# Shaping a nanobody against glutaredoxin

Glutaredoxin is a small protein that carries out thiol–disulfide exchange. The site studied here is an exposed strand, flanked by acidic loops and part of a helix.

Target sequence: MFRIYGKEGCGSCQKLIMVMELLGKEYDYLILGDDFTEDEFEEKFPNKTLLPQVEYDGKYIGNGNETVQYLKEHRIF

Starting nanobody: QVQLQESGGGLVQPGGSLRLSCAASGTISSNNGMGWYRQAPGKERELVASIYNSGSTKYAESVEGRFTISRDNVKNTLYLQMNSLKPEDTAMYYCRDRVYYSWGQGTQVTVSS

Predicted starting complex, target first:
């Protein structure tokens, strides 16, 4: 299960979501402020400042662009 | 475009129950996370409950144990069962689709003796 950590008004977050929808991938989308705090984000993703950040089954995948590359490398298109 | 319409609000005495509904129509993602939010006069809008694609739920501390979020994917309807209502639950209640960032127009809940 993919978990996407994003925020409202985040263009990169929406772009990733559109790619995931196109590829038929299931995900949970978590929103800064609603689902997690900035402190919780920094604790979970030390030194990461970009959104979105993505996990798969609790394992870190990367930010939005890195996740698209991960999907490409695993032939998931 | 998703369109959202809340219903089920009203006036209820403390300790009472209400069930809110949110009908979704239009373009609906199978991965839509949905949520209920509320805004009391003079307060910021706050998240009350979330339901994720996985079926996991999350509740604000102030409503946990009293409110239950659920949805019917056949009817494309989101629900909020509110039990043991208190005067501090008085607010305008909104449903929201997180993929398209859509808000409903709201339904008023008033808890007063």
């Amino acid at each position: 299960m993919f978990r996407i950590y994003g925020k409202e008004g985040c263009g990169s977050c929406q772009k990733l979501i559109m790619v995931m929808e196109l590829l038929g991938k299931e995900y949970d989308y978590l929103i800064l402020g609603d689902d997690f705090t900035e402190d919780e984000f920094e604790e979970k993703f030390p030194n990461k400042t970009l959104l979105p950040q993505v996990e798969y089954d609790g394992k870190y995948i990367g930010n939005g662009n890195e996740t698209v590359q991960y999907l490409k490398e695993h032939r998931i298109f | 475009q998703v369109q959202l319409q809340e219903s089920g609000g009203g006036l209820v005495q403390p300790g009472g129950s209400l069930r809110l509904s949110c009908a979704a129509s239009g373009t609906i993602s199978s991965n839509n996370g949905m949520g209920w939010y509320r805004q009391a006069p003079g307060k910021e809008r706050e998240l009350v409950a979330s339901i994720y694609n996985s079926g996991s739920t999350k509740y604000a501390e102030s409503v946990e144990g009293r409110f239950t979020i659920s949805r019917d994917n056949v009817k494309n309807t989101l629900y909020l069962q509110m039990n043991s209502l208190k005067p501090e639950d008085t607010a305008m209640y909104y449903c929201r689709d997180r993929v398209y960032y859509s808000w409903g127009q709201g339904t008023q809940v008033t808890v007063s003796s």

All structures and outcomes below come from a structural model, so they are plausible predictions that no experiment has checked. Numbering is sequential along each chain and follows no antibody scheme.

At the start, the nanobody's CDR1 loop meets target E21 and K25 to Y27, CDR2 meets target D28 and D35, and CDR3 reaches target E8, Q14, Y29, I31 and D35. Each variant edits the binder and is compared with the best design so far. Its edits carry forward only if it scores above that design.

## The loops around the target strand

What do S50L, Y52F and N53V do in CDR2? Binder S50 grazes target D35, Y52 hydrogen-bonds to it, and N53's backbone bonds to target D28.

Result: The variant scores below the start, with no reliable pose. Greasier side chains may suit this acidic surface poorly.

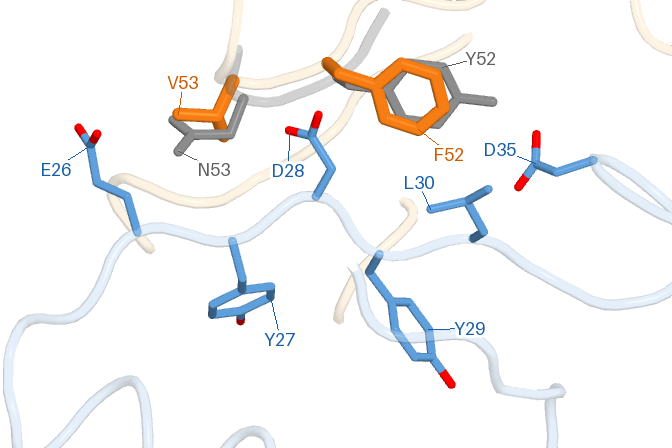
Y52F and N53V near target D28 and D35, with old side chains gray, new ones orange and target residues blue. In every panel, a dashed line is a polar contact in that particular model; the text counts only contacts that most of the models share.

Does Y100L matter, when binder Y100 has no lasting target contact?

Result: It scores above the start and is kept. L100 also stays clear, but binder V99 gains target I17 and Y101 bonds to target K7's backbone, while CDR1's bonds to target E21 disappear. The benefit seems indirect.

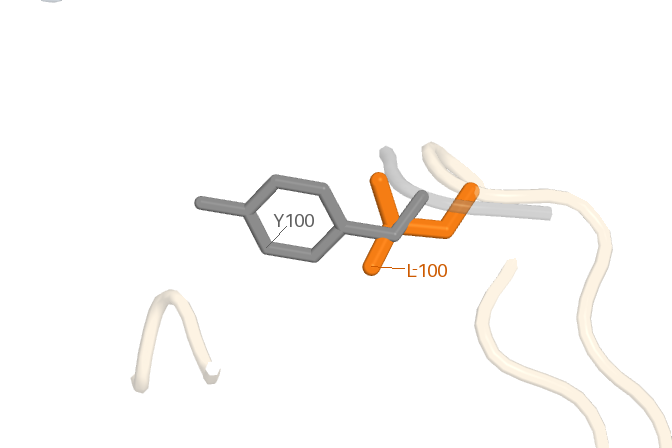
Y100L, with no target residue close enough to draw.

How does G33T fare, adding a side chain where glycine makes no steady contact?

Result: It scores below the best design so far. Threonine only brushes target Y29, perhaps too little to repay the loss of glycine's flexibility.

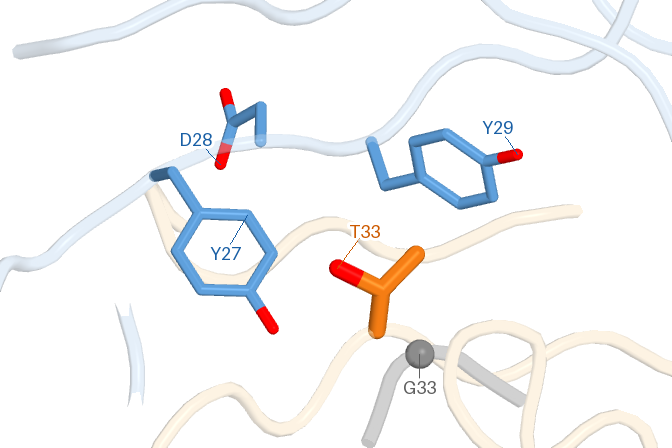
G33T beside target Y27, D28 and Y29.

## The acidic patches

What follows from Y52F, R96L and Y101Q? Binder Y52 bonds to target D35, R96 forms salt bridges with target E8 and D34, and Y101 lies against target E8, Y29 and I31.

Result: This trio scores far below the best design so far and cannot be placed confidently. Removing partners for the acids is a possible cause.

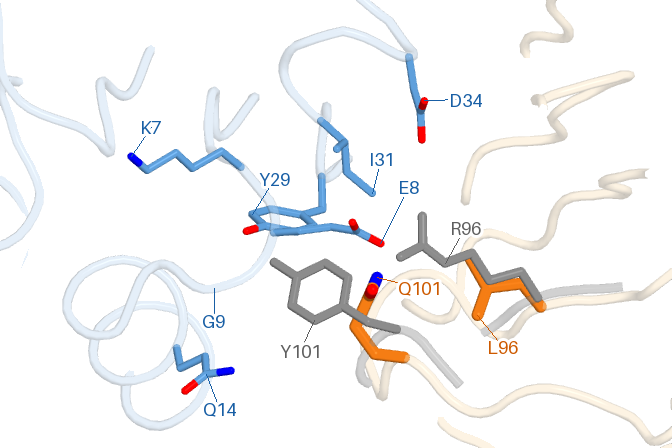
Y101Q and R96L near target E8, Y29 and D34.

What about N32Y, Y52H and R96K? Binder N32 skims target E21 and Y27, while Y52 and R96 hold the acids just described.

Result: The set scores far below the best design so far. With its pose uncertain, contacts cannot identify the cause.

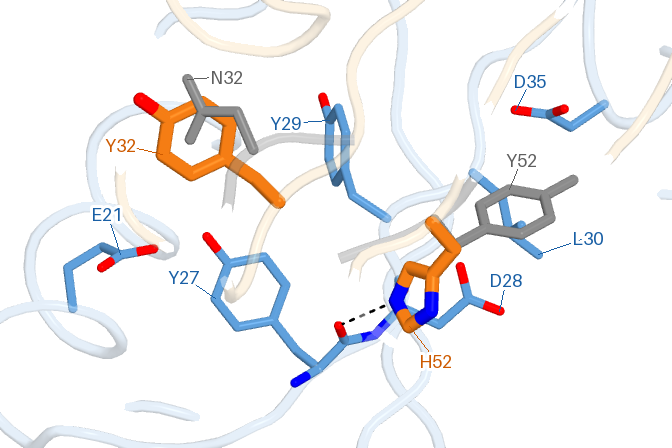
Y52H and N32Y near target E21, Y27 and D35.

Does R98K make a difference? The arginine rests on target I31 and pairs with target D34 and D35.

Result: Lysine scores above the best design so far and stays. It retains target I31 and D35 but releases D34, and binder S50 gains a hydrogen bond to D35. The slimmer cation may leave room for that serine.

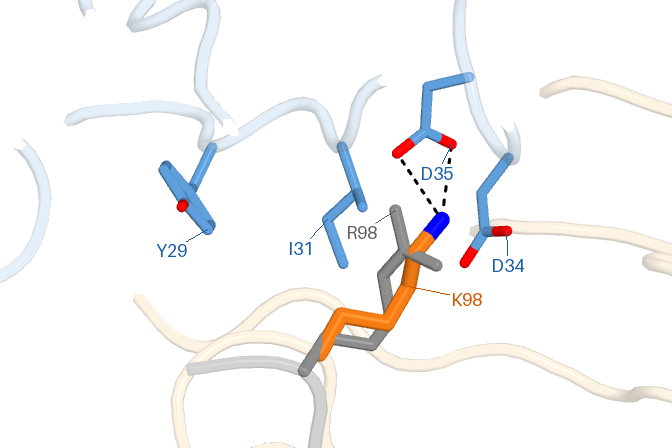
R98K beside target I31, D34 and D35.

## The strand and its flanks

How do S29T, N32H, G33T and N53H work together? Binder S29 and N32 graze target E21 and Y27 respectively, G33 has no steady partner, and N53's backbone bonds to target D28.

Result: They score above the best design so far, and all carry forward. T29 sits free, H32 bonds to target E21, T33 to target Y29's backbone, and H53 to target E26. Since G33T alone hurts, its fit probably depends on its neighbours.

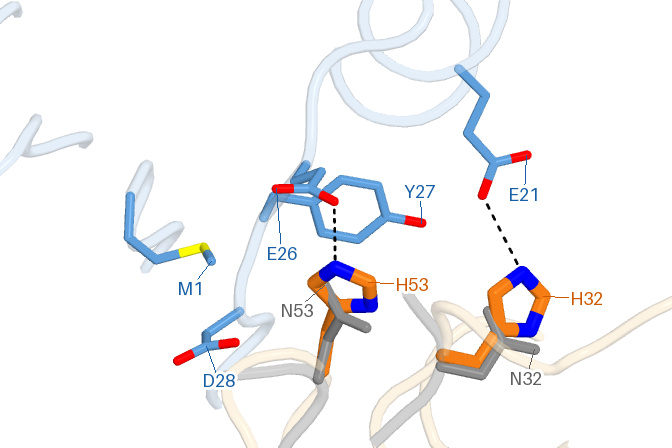
N53H and N32H near target M1, E21 and E26.

What if K98R restores arginine where lysine now meets target I31 and D35?

Result: The reversal scores far below the best design so far. Arginine keeps those partners, but binder S50 loses its bond to target D35, again suggesting crowding around that acid.

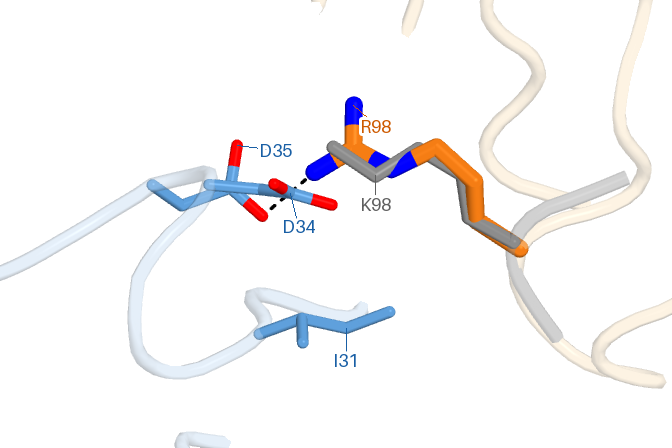
K98R beside target I31, D34 and D35.

Where do S50H, Y52H, R96L and K98N lead? Binder S50, Y52 and K98 converge on target D35, while R96 pairs with target E8 and D34.

Result: The variant scores far below the best design so far, without a convincing pose. Losing positive charge opposite these acids probably contributes.

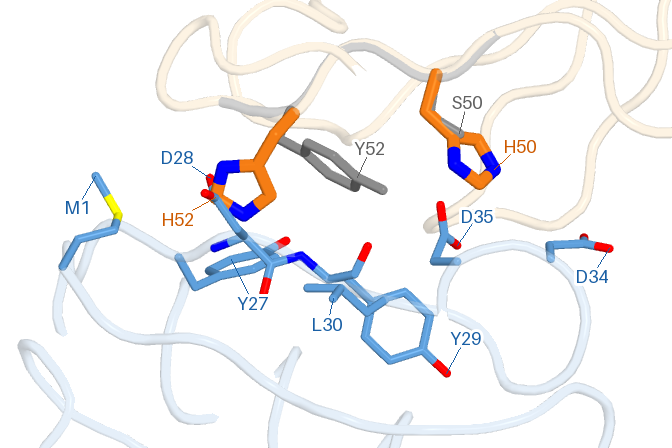
Y52H and S50H, overlaid on the earlier design's pose, near target D28 and D35.

What does T33M do where threonine bonds to target Y29's backbone?

Result: Methionine scores far below the best design so far. It leans on target Y29 but has no hydroxyl to make the bond, and its length may disturb neighbouring contacts.

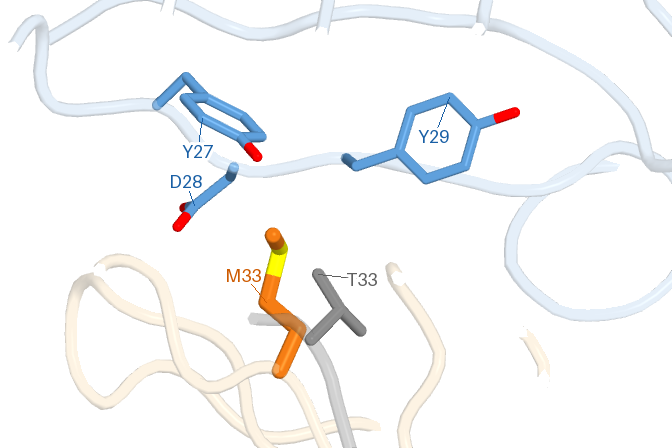
T33M beside target Y27, D28 and Y29.

How about T33I, Y52F, V99I and Y101V? The hydroxyls of binder T33 and Y101 serve target Y29, Y52 bonds to target D35, and V99 covers target I17 and Y29.

Result: Together they score far below the best design so far. I33, F52 and I99 still nestle against the target, while V101 only grazes target E8. Packing apparently cannot replace the lost hydrogen bonds.

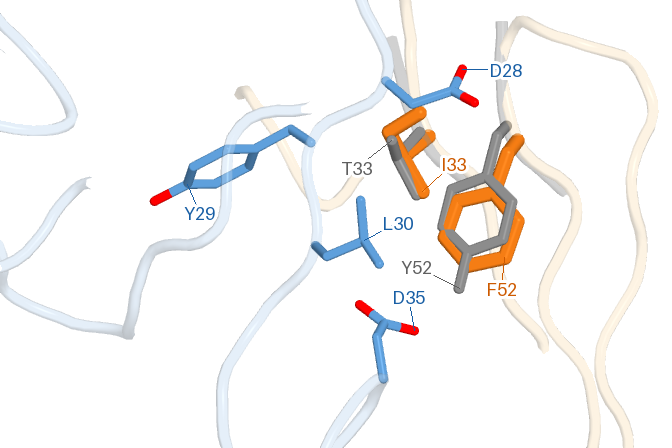
Y52F and T33I near target D28, Y29 and D35.

What happens with S54P? The serine touches target M1 and bonds to target D28 through both backbone and side chain.

Result: Proline scores far below the best design so far, and no dependable pose emerges. Lacking both a hydroxyl and a backbone NH, it probably cannot satisfy target D28.

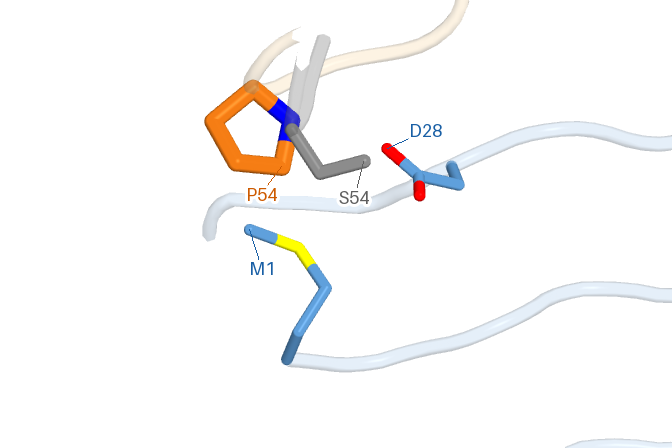
S54P, overlaid on the earlier design's pose, beside target M1 and D28.

## CDR3 and its neighbours

What comes of H32R, H53S and K98N? The original residues engage target E21, E26 and D35 respectively.

Result: The combination scores far below the best design so far, its placement unresolved. Neutralizing binder position 98 is one possible reason.

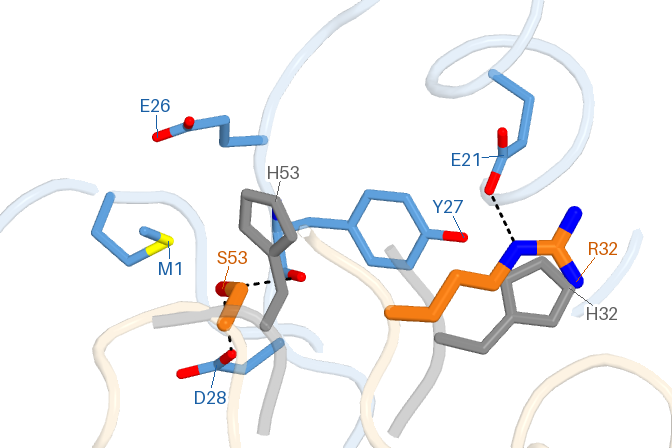
H53S and H32R near target E21, E26 and D28.

How does K98L fare alone, given lysine's contact with target I31 and salt bridge to target D35?

Result: Leucine scores far below the best design so far. It still covers target I31, but the salt bridge goes, as does binder S50's bond. Although binder K58 now pairs with target D35, the charge seems to be needed at 98.

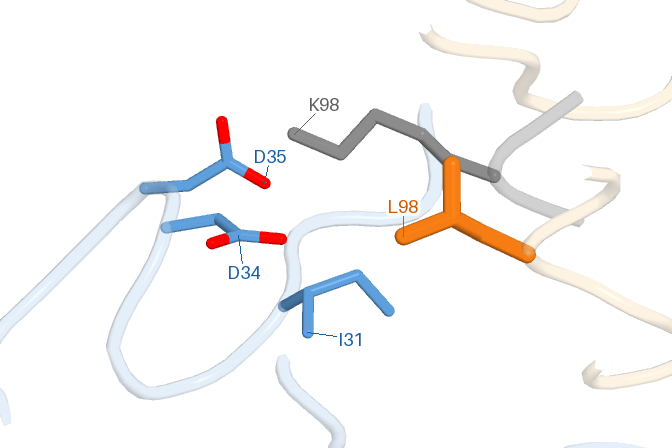
K98L beside target I31, D34 and D35.

What do Y52L, K58E, R96K and Y101A change? Binder Y52 and K58 contact target D35, R96 pairs with target E8 and D34, and Y101 spans target E8, Q14, Y29 and I31.

Result: This variant scores far below the best design so far. L52 keeps only target D28, K96 keeps target E8, and E58 and A101 lose contact. Stripping partners from target D35 while adding negative charge nearby is probably costly.

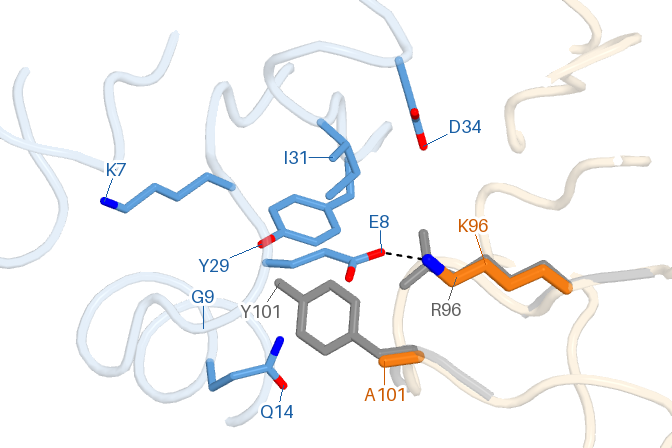
Y101A and R96K near target E8, Y29 and D34.

And T33S, K98R and Y101S? Binder T33 bonds to target Y29's backbone, K98 pairs with target D35, and Y101 covers the patch around target E8.

Result: They score far below the best design so far. S33 preserves the backbone bond, while S101 hardly reaches target E8. R98 keeps the salt bridge, but S50's bond vanishes again, making arginine a suspect.

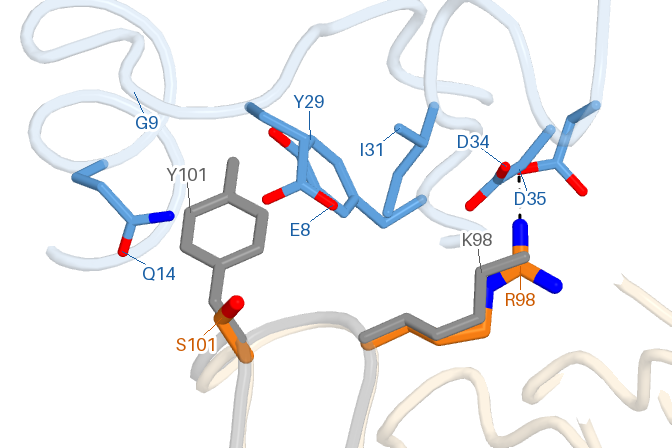
Y101S and K98R near target E8, I31 and D35.

What is the effect of H53W, K98D and Y101D? Binder H53 lies against target M1 and E26, K98 faces target D35, and Y101 touches target E8.

Result: The set scores far below the best design so far and yields no trustworthy pose. The new aspartates likely repel the target's acids.

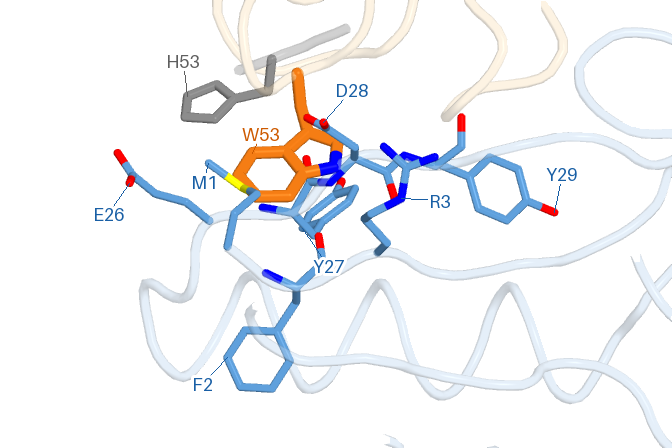
H53W, overlaid on the earlier design's pose, near target M1, E26 and D28.

How do H53A, R96K and Y101N fare? Binder H53 bonds to target E26 and D28, R96 bridges target E8 and D34, and Y101 spreads from target E8 to Y29.

Result: This variant scores above the best design so far and is kept. A53 still touches target E26 and keeps the backbone bond to target D28, K96 pairs with target E8, and N101 merely brushes it. Binder H32 also loses its bond to target E21, so the contacts do not explain the gain.

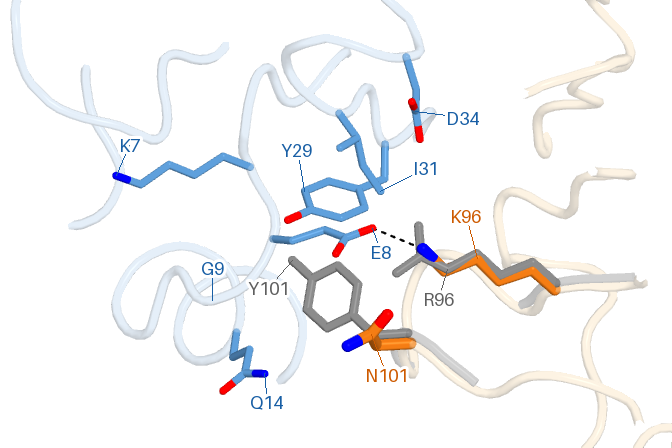
Y101N and R96K near target E8, Y29 and D34.

What about T33G, K96R, K98R and V99P? Binder T33 bonds to target Y29's backbone, the lysines pair with target E8 and D35, and V99 rests on target I17 and Y29.

Result: These edits score far below the best design so far. R96 adds target D34 and P99 adds target Y27, but G33 loses contact. R98 keeps its partners while S50's bond disappears once more. Those losses may outweigh the additions.

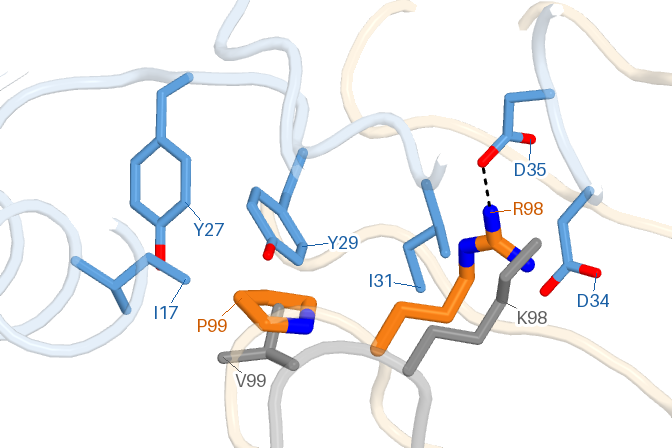
K98R and V99P near target I17, Y29 and D35.

## What this target wants

The best design overall carries S29T, N32H, G33T, N53A, R96K, R98K, Y100L and Y101N. It scores far above the start, with a confidently predicted interface.

Final sequence: QVQLQESGGGLVQPGGSLRLSCAASGTITSNHTMGWYRQAPGKERELVASIYASGSTKYAESVEGRFTISRDNVKNTLYLQMNSLKPEDTAMYYCKDKVLNSWGQGTQVTVSS

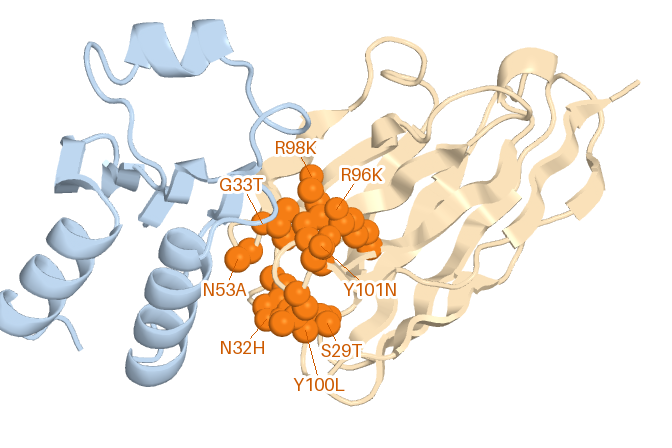
The final complex, with the target pale blue, the binder pale orange and side chains that differ from the start as orange spheres.

The predictions favor hydrogen-bond donors and positive charge facing the target's acids. The clearest preference is lysine at binder position 98, over arginine or leucine, joining S50 and Y52 around target D35. Binder K96 pairs with target E8, N31 bonds to target E21, and framework Y37 and L47 hold target D34.

Along the strand, the predictions favor small hydroxyl-bearing residues: S54 against target D28 and, with suitable neighbours, T33 against target Y29's backbone. Binder V99 supplies hydrophobic contact with target I17 and Y29. Large rings at binder positions 53 and 101 appear dispensable, and leucine is preferred to tyrosine at 100.

The edits to avoid are proline at 54, methionine at 33 and loss of charge at 98. Variants that add acids or replace Y52 also fare poorly, though those edits are only tested alongside others.